# Antibody Fv substitutions against an ADF-H domain-containing protein

Target, an ADF-H domain-containing protein: MSTLNVSSDFFSEGVIKVFNDMKKCKKAVLFCLSEDKKNIILEEGKEILVGDVGQTVDDPYTTFVKMLPDKDCRYALYDATYETKESKEEDLVFIFWAPESAPLKSKMIYASSKDAFKKKPTGIKHELQANCYEEIKDRCTLAEKLGGSAVISLEGKPL

Starting Fv, numbered sequentially along each chain: VH: EVQLEESGPELVRPGTSVKISCKASGYDVRQLIIGWVKQRPGHGFEWIGDIEPRTGHITNNEKFRGKAILTADTSSSTAYMQLSSLTSEDSAVYFCARFGLTIYGLDYWGQGTSVTVSS VL: DIVLTQAAFSNPVTLGASASISCRSSKSIVVNPIKSNLYWYLQKPGQSPQLLIYQISNRFSGAPDRFSGSGSGTDFTLRISRVEAEDVGVYYCAQGDVWSITFGGGTKLEIK

Predicted structure:
């Protein structure tokens, strides 16, 4: 049996629902390979809710980065709130986390599935690939993808 | 040139364990994956599992879970397979083979290690 | 689970003639370098297997150009033009992805 399926079952029904609900209730979610390695699925317990921001979650970007494992790949959707001198913006970002310590097979599967994953949902405005914590912890890395030098804050923190 | 050199033939008793080595040369063992395949007379080939020496990550065929333990030592460029609780069903030729990124499969094979389990 | 079926023996051929070896898959194979791949191996008497063909039709480095692979769906063929004495052995098809590989039962090439 193939461990990676490109049929409609490759993306579970829960993934489609998450795209539909992101700006309403979810600030960040992670996706991982299922235990049987046939699908990329929503990772249980790895999310940040919009309602938690400013309540139990002080800094959603730092909280998001802490959810990323050091030894495996993930996809993430992050609803970034940022400012320019002209306006406050909110955009959905697709993030491919591919750390150096991830298994070679994992890197190959996530890299080969990335374009198919991104095409299913509508509303993704930006994309970021990150390979180490130093890279993704630096807010300027994401800010460059959001709007470059025009971005002056991310999640309320000055750049 | 890429070469995989396996340890020599083993004659062992039922219920014991054996450890087969596979020394890689001609490439950096940290860059690729080493797999193991069983060939019994008249039965063709069965994939056992593989290991990425750099990370220690292992993929197992469920049929061999608990039977085969895969390890690697990058400093010696050597992968190992330990077979435990040996029975006559384990008598076979065992090959190591490299998982190549160009073909995404087993490209270069070792010479094979004969294991004979007899009472 | 994919099952690969091969006849145990080829039709006998004379030296210099063409031979064909068939492989039938229990499920359709759509070649994708990571997710599904179809290979041909030769195991000569007393030797370890050697890779001849990957991705149905691509010759691996060092495989003679008289070997060619073809097929789609569930039916795949290895063709050997101008068979030589050194081609004697058992030919295996195999299918795999990054997680596992499955082998056919092998077809012994016979020369008249």
């Amino acid at each position: 049996m193939s461990t990676l399926n490109v049929s409609s079952d490759f993306f579970s029904e829960g993934v489609i629902k998450v795209f539909n609900d992101m700006k309403k209730c979810k600030k960040a979610v992670l996706f991982c390979l299922s235990e049987d390695k046939k699908n990329i699925i929503l990772e249980e317990g790895k999310e940040i809710l919009v309602g938690d921001v400013g309540q139990t979650v002080d800094d959603p970007y730092t909280t998001f980065v802490k959810m990323l494992p050091d030894k495996d790949c993930r996809y993430a959707l992050y609803d970034a709130t940022y400012e320019t001198k002209e306006s406050k913006e909110e955009d959905l970002v697709f993030i491919f986390w591919a750390p150096e310590s991830a298994p070679l097979k994992s890197k190959m599967i996530y890299a080969s599935s990335k374009d198919a994953f991104k095409k299913k949902p509508t509303g993704i405005k930006h994309e970021l690939q990150a390979n180490c914590y130093e890279e993704i912890k630096d807010r300027c890395t994401l800010a460059e993808k959001l709007g470059g030098s025009a971005v002056i804050s991310l999640e309320g923190k000055p750049l | 040139e890429v070469q995989l050199e396996e340890s020599g033939p083993e004659l062992v008793r039922p219920g014991t364990s054996v450890k087969i080595s596979c020394k890689a040369s001609g490439y950096d063992v940290r860059q690729l994956i080493i797999g193991w395949v069983k060939q019994r007379p008249g039965h063709g080939f069965e994939w056992i599992g593989d290991i990425e020496p750099r990370t220690g990550h292992i993929t197992n065929n469920e049929k061999f879970r608990g039977k085969a333990i895969l390890t690697a030592d990058t400093s010696s460029s050597t992968a190992y397979m330990q077979l435990s609780s040996l029975t006559s069903e384990d008598s076979a030729v065992y090959f190591c083979a490299r998982f190549g990124l160009t073909i995404y499969g087993l490209d270069y094979w070792g010479q094979g290690t004969s294991v004979t389990v007899s009472s | 689970d994919i099952v690969l079926t091969q006849a145990a023996f080829s039709n006998p051929v004379t030296l210099g003639a063409s031979a064909s070896i068939s492989c039938r898959s229990s499920k359709s194979i759509v070649v994708n370098p990571i997710k599904s791949n179809l290979y041909w191996y030769l195991q000569k008497p007393g030797q370890s297997p050697q890779l001849l063909i990957y991705q149905i039709s691509n010759r691996f480095s060092g495989a003679p150009d008289r070997f060619s692979g073809s097929g789609s769906g569930t039916d795949f063929t290895l063709r050997i033009s101008r068979v030589e004495a050194e081609d004697v052995g058992v030919y295996y098809c195999a299918q795999g992805d990054v997680w596992s590989i499955t082998f056919g039962g092998g077809t012994k090439l016979e020369i008249k």

Every structure and effect on binding described here comes from computational prediction, not from a laboratory test.

Round 1. Light-chain K35->S shortens a CDR-L1 lysine that rests against target V6. Swapped into the starting design, the first incumbent, it does not appreciably alter predicted binding and is not kept. The serine has no stable target contact, while heavy-chain F99 now meets target M108. The V6 contact appears dispensable.

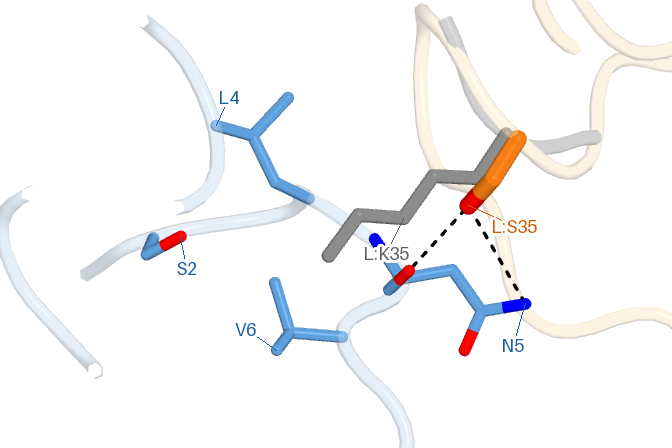
Light-chain K35->S, with the old side chain in gray, the new one in orange, and target S2, L4, N5 and V6 in blue. In every panel, a dashed line is a polar contact in that particular model; the text goes by what most predictions agree on, which may be fewer bonds.

Round 2. Heavy-chain I33->L + R54->K + Y104->H changes all three heavy-chain CDRs. I33 lies against target L104 and K105, R54 hydrogen-bonds to the backbone of target E100 and A102, and Y104 contacts target M108. Placed in the incumbent, the set shifts predicted binding unfavorably and is dropped. The pose moves: the leucine keeps both contacts and the histidine adds a hydrogen bond to the M108 backbone, but the lysine finds no lasting partner. Losing arginine's ability to donate several hydrogen bonds is a plausible cause, though it is not isolated.

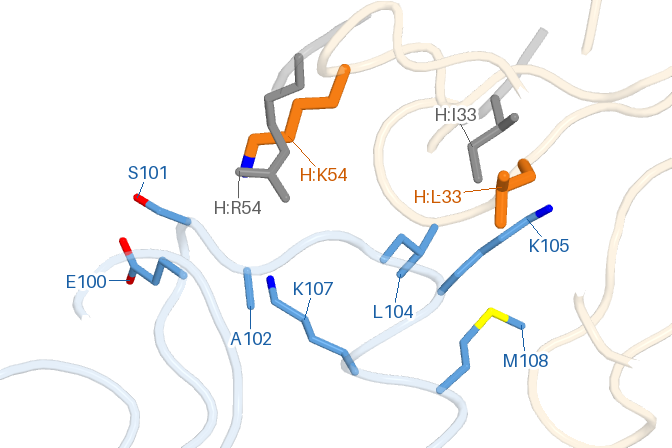
Heavy-chain I33->L + R54->K, with target residues including E100, A102, L104 and K105.

Round 3. Heavy-chain I33->V + light-chain I34->Q + light-chain K35->M replaces residues that touch target L104 and K105, M108 and I109, and V6, respectively. Predicted affinity stays about as it is, and the incumbent stands. In a shifted pose, the valine and glutamine only graze the target, the methionine reaches target L4, and heavy-chain F99 picks up target M108. The gains may offset the looser packing.

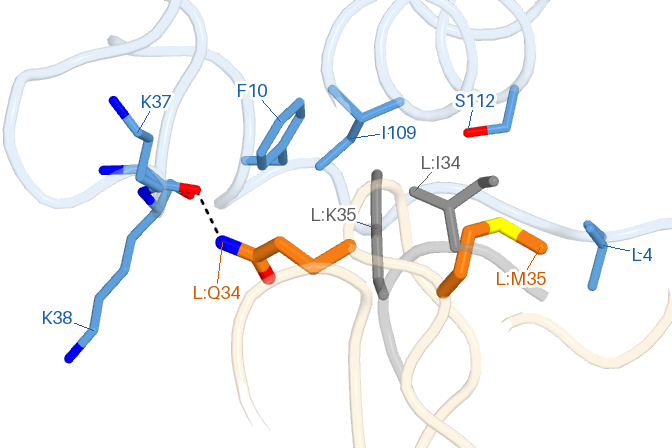
Light-chain I34->Q + K35->M near target L4, F10, K37 and I109, with the old binder laid onto the new pose.

Round 4. Heavy-chain D50->W replaces the CDR-H2 aspartate that forms a salt bridge with target K105. Applied to this binder, it is predicted to be highly detrimental to binding and is discarded. The Fv can no longer be placed reliably on the target. Tryptophan probably both deprives the lysine of its counter-charge and crowds it.

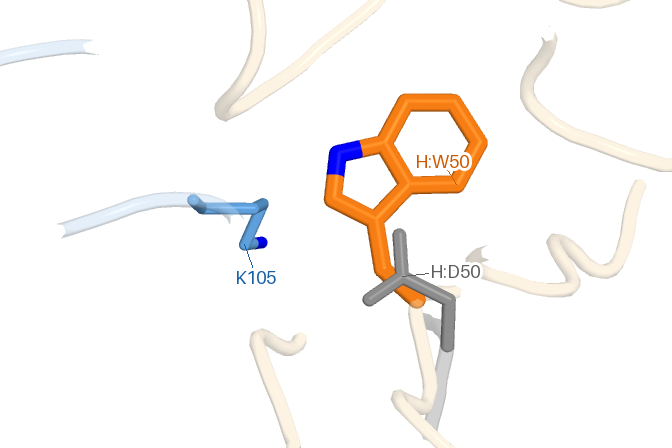
Heavy-chain D50->W, with target K105.

Round 5. Heavy-chain E52->G removes a CDR-H2 side chain that lies against target L104 and hydrogen-bonds to its backbone. Swapped into the incumbent, it severely impairs predicted binding and is not kept. No dependable bound structure emerges. The carboxylate likely anchors the target backbone, which glycine has no side chain to do.

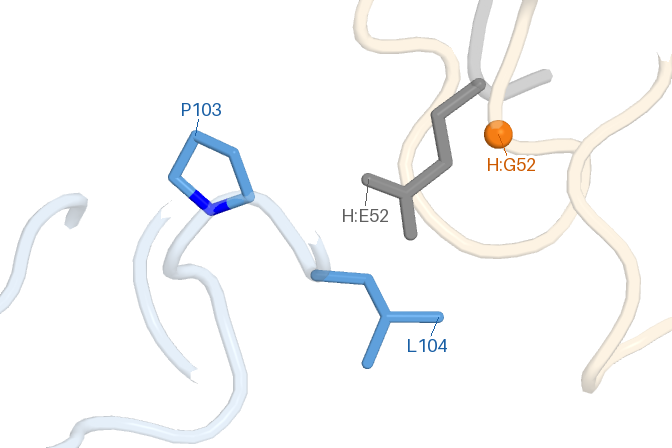
Heavy-chain E52->G, with target P103 and L104.

Round 6. Heavy-chain E52->L + heavy-chain L101->V + light-chain K35->Y alters two contacts with target L104, from CDR-H2 and CDR-H3, and the light-chain contact with target V6. Placed in the incumbent, the set shifts predicted binding sharply for the worse and is dropped. The modelled complex is too uncertain to show contacts. Leucine cannot make the glutamate's hydrogen bond, which would fit round 5, but the other substitutions may contribute.

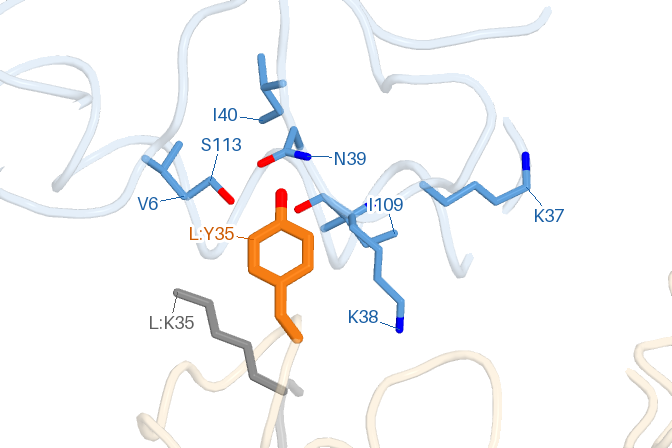
Light-chain K35->Y, with target residues including V6, K37, I109 and S113.

Round 7. The substitutions are heavy-chain E52->P + light-chain V98->L + light-chain S100->L. E52 holds the target L104 backbone. In CDR-L3, V98 hydrogen-bonds through its own backbone to target K105 and nestles against K105, M108 and I109, while S100 has no regular partner. Predicted affinity weakens greatly, so the incumbent stays. There is no trustworthy pose to inspect, but loss of the carboxylate is again the leading suspect, and proline may also distort the loop.

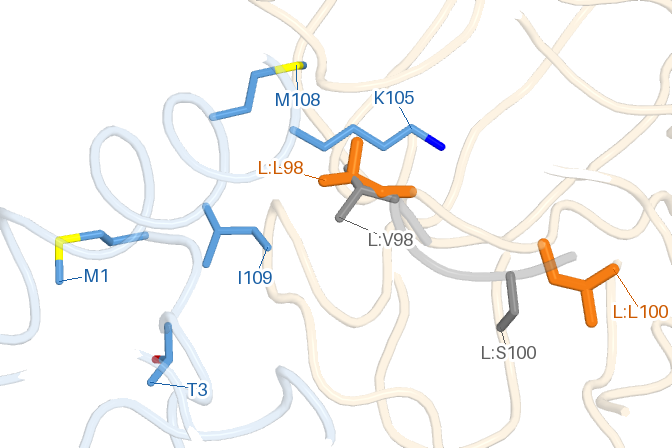
Light-chain V98->L + S100->L, with target M1, T3, K105, M108 and I109.

Round 8. Light-chain K35->M, this time alone, takes the charge off the residue beside target V6. It is predicted to be neutral for binding and is not adopted. The pose shifts, and the methionine merely brushes target K37. A positive charge seems unnecessary here.

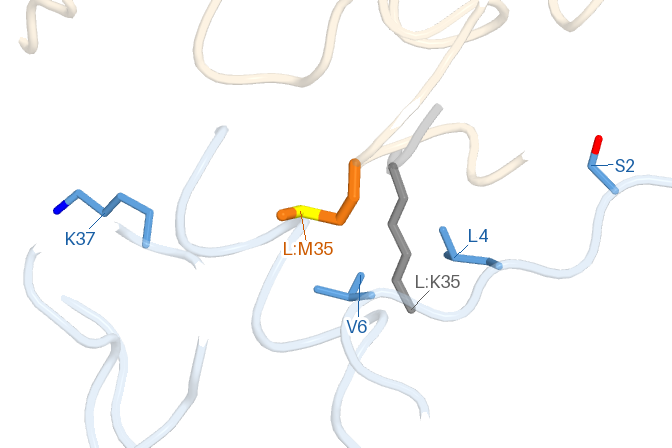
Light-chain K35->M, with target S2, L4, V6 and K37.

Round 9. Light-chain K35->R gives the same neighbor of target V6 a larger positive group. Swapped into the incumbent, it makes no clear difference to predicted binding, and lysine stays. The arginine lies against target F10 and I109 and hydrogen-bonds to S113. These added contacts do not explain the flat result.

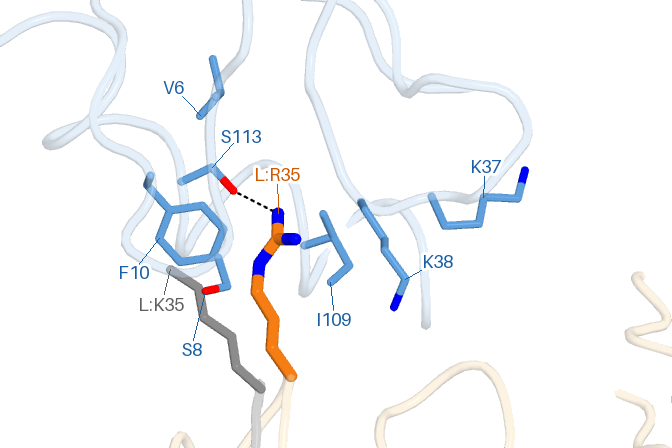
Light-chain K35->R, with target residues including V6, F10, I109 and S113.

Round 10. Light-chain V98->I adds a carbon to the CDR-L3 residue that sits against target K105, M108 and I109. Placed in the incumbent, it shifts predicted binding favorably and is carried forward. The isoleucine retains the backbone hydrogen bond to K105 and the packing with K105 and I109, though not with M108 in this structure. A slightly larger aliphatic side chain may fit the target helix more snugly, but no new contact accounts for the gain.

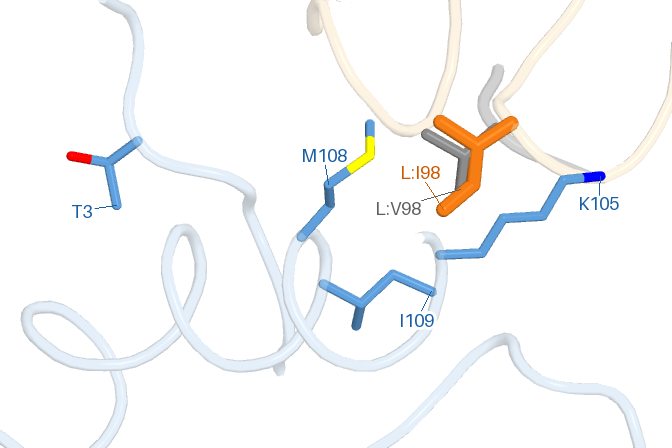
Light-chain V98->I, with target T3, K105, M108 and I109.

Round 11. Heavy-chain L32->P + heavy-chain T55->V + light-chain I34->L spans CDR-H1, CDR-H2 and CDR-L1. L32 grazes target L104, T55 skims the target loop from S101 to P103, and I34 now contacts target M108 and S112. Predicted affinity improves, and all three substitutions enter the incumbent. The proline makes no persistent contact, the valine settles against S101, and the leucine keeps M108. Closer packing on the loop or a stiffer CDR-H1 could help, but no single substitution can be credited.

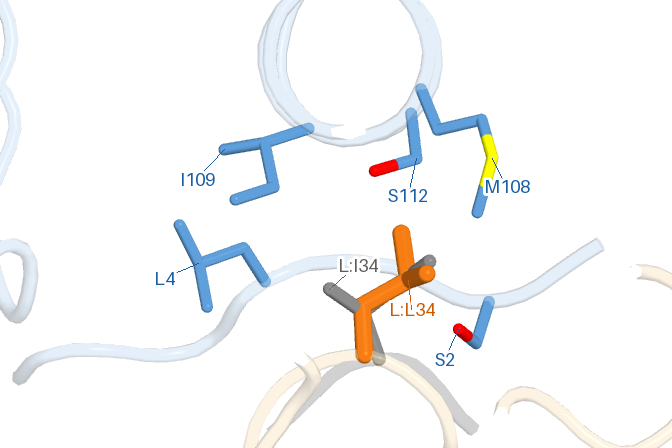
Light-chain I34->L, with target S2, L4, M108, I109 and S112.

Round 12. Heavy-chain P32->L + E52->D + H57->D restores the CDR-H1 leucine and puts two aspartates into CDR-H2. P32 has no stable contact, E52 touches target P103 and L104 and bonds to the L104 backbone, and H57 leans on P103. Applied to this binder, the set is predicted to be neutral for binding and is not kept. Heavy-chain D52 preserves the hydrogen bond without the packing, D57 and now V55 meet target P103, and heavy-chain L101 loses target L104. This suggests that the carboxylate at position 52 matters more than side-chain length.

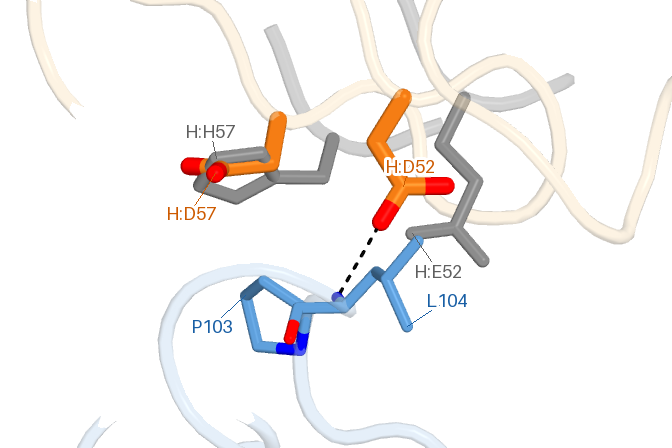
Heavy-chain E52->D + H57->D, with target P103 and L104.

Round 13. Light-chain I98->L moves the branch point of a side chain that, in the current incumbent, touches target K105, M108 and I109. The swap does not noticeably alter predicted binding, so isoleucine remains. Leucine loses M108 but keeps the other contacts and the backbone hydrogen bond to K105. Either isomer seems to fit, which makes this leucine an unlikely cause of the loss in round 7.

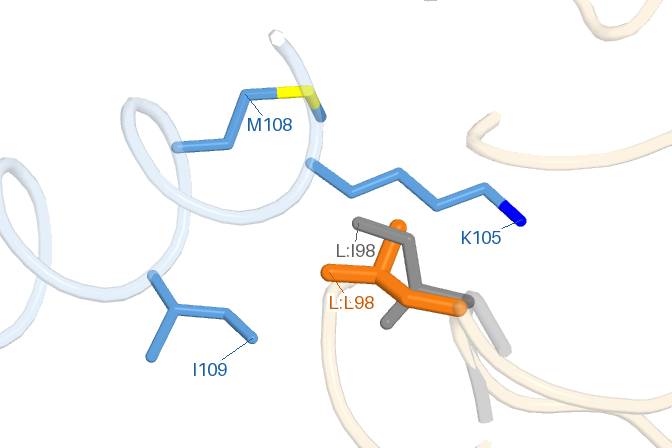
Light-chain I98->L, with target K105, M108 and I109.

Round 14. The substitutions are heavy-chain T59->R + heavy-chain L101->M + light-chain P33->G. T59 in CDR-H2 hydrogen-bonds to target K105, L101 lies against target L104 and M108, and P33 in CDR-L1 has no consistent partner. Placed in the incumbent, the set shifts predicted binding very unfavorably and is discarded. No reliable pose results. Arginine could repel K105 while removing its hydrogen-bond acceptor, although altered packing or a more flexible CDR-L1 cannot be excluded.

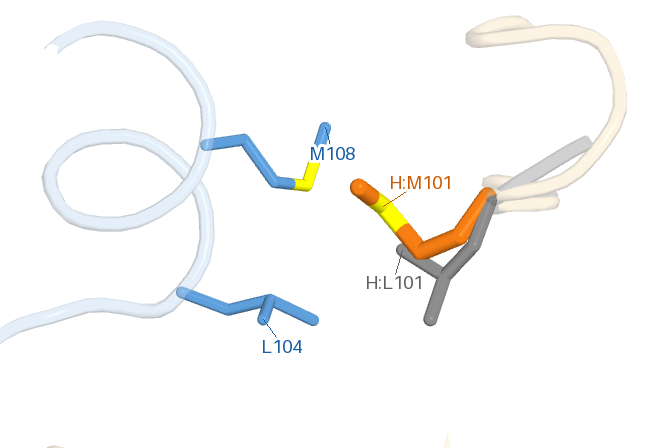
Heavy-chain L101->M near target L104 and M108, with the variant laid onto the earlier design's pose.

Round 15. Heavy-chain E52->I puts a branched hydrocarbon where glutamate touches target P103 and L104 and bonds to the L104 backbone. Predicted affinity weakens drastically, and the incumbent stands. The bound arrangement becomes uncertain. Taken with the glycine and aspartate variants, this suggests that nonpolar bulk cannot replace a hydrogen-bond acceptor here, even beside nonpolar target side chains.

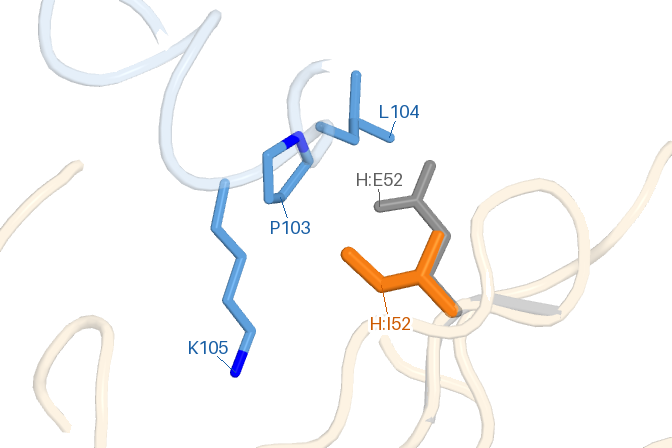
Heavy-chain E52->I near target P103, L104 and K105, with the variant laid onto the earlier design's pose.

Round 16. Heavy-chain Q31->S shortens a CDR-H1 residue in glancing contact with target L104. It is predicted to be neutral for binding and is not adopted. The serine makes no lasting contact, so the position is probably peripheral.

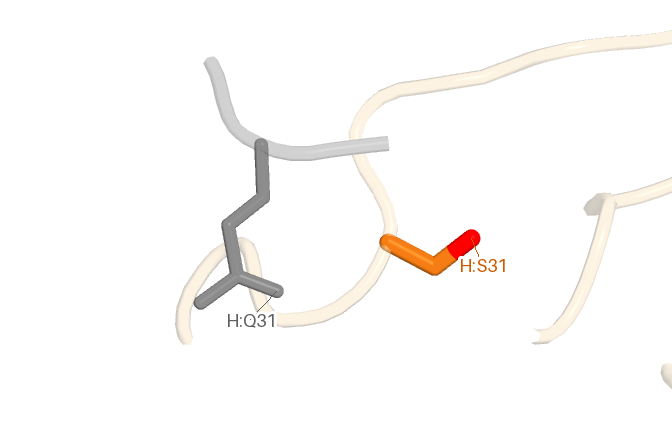
Heavy-chain Q31->S, with the old binder laid onto the new pose and no target residue close enough to draw.

The best design overall is the incumbent from round 11, carrying heavy-chain L32->P + T55->V and light-chain I34->L + V98->I. It is predicted to bind better than the start, with moderate confidence in the modelled interface.

Final Fv: VH: EVQLEESGPELVRPGTSVKISCKASGYDVRQPIIGWVKQRPGHGFEWIGDIEPRVGHITNNEKFRGKAILTADTSSSTAYMQLSSLTSEDSAVYFCARFGLTIYGLDYWGQGTSVTVSS VL: DIVLTQAAFSNPVTLGASASISCRSSKSIVVNPLKSNLYWYLQKPGQSPQLLIYQISNRFSGAPDRFSGSGSGTDFTLRISRVEAEDVGVYYCAQGDIWSITFGGGTKLEIK

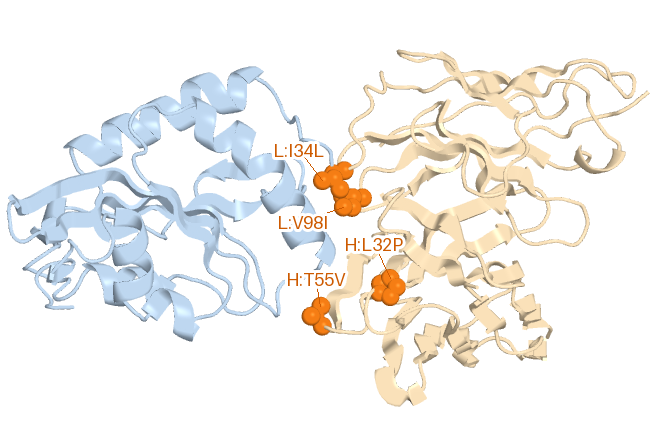
The whole final complex, with the target in pale blue, the binder in pale orange, and side chains that differ from the start as orange spheres.

The predictions favor a binder that grips the target helix beginning at L104, and the loop before it, with well-placed polar groups. Target K105 takes a salt bridge from heavy-chain D50 and hydrogen bonds with heavy-chain T59 and the backbone of light-chain I98. The target L104 backbone appears to need a carboxylate at heavy-chain 52, either glutamate or, in the one combination tried, aspartate. Heavy-chain R54 holds the backbone of target E100 and A102 and forms a salt bridge with E100, so it looks worth keeping despite the nearby positive charge of target K107.

Around these anchors, the predictions favor nonpolar packing. Isoleucine or leucine suits light-chain 98, which joins light-chain W99 against target K105 and I109. Heavy-chain L101 and Y104 and light-chain L34 cover target M108, and heavy-chain V55 meets target S101. Light-chain 35 and heavy-chain 31 tolerate the single substitutions tried but offer no predicted gain. The predictions argue most strongly against replacing the acids at heavy-chain 50 and 52 with nonpolar residues and, less certainly, against placing a positive charge beside target K105.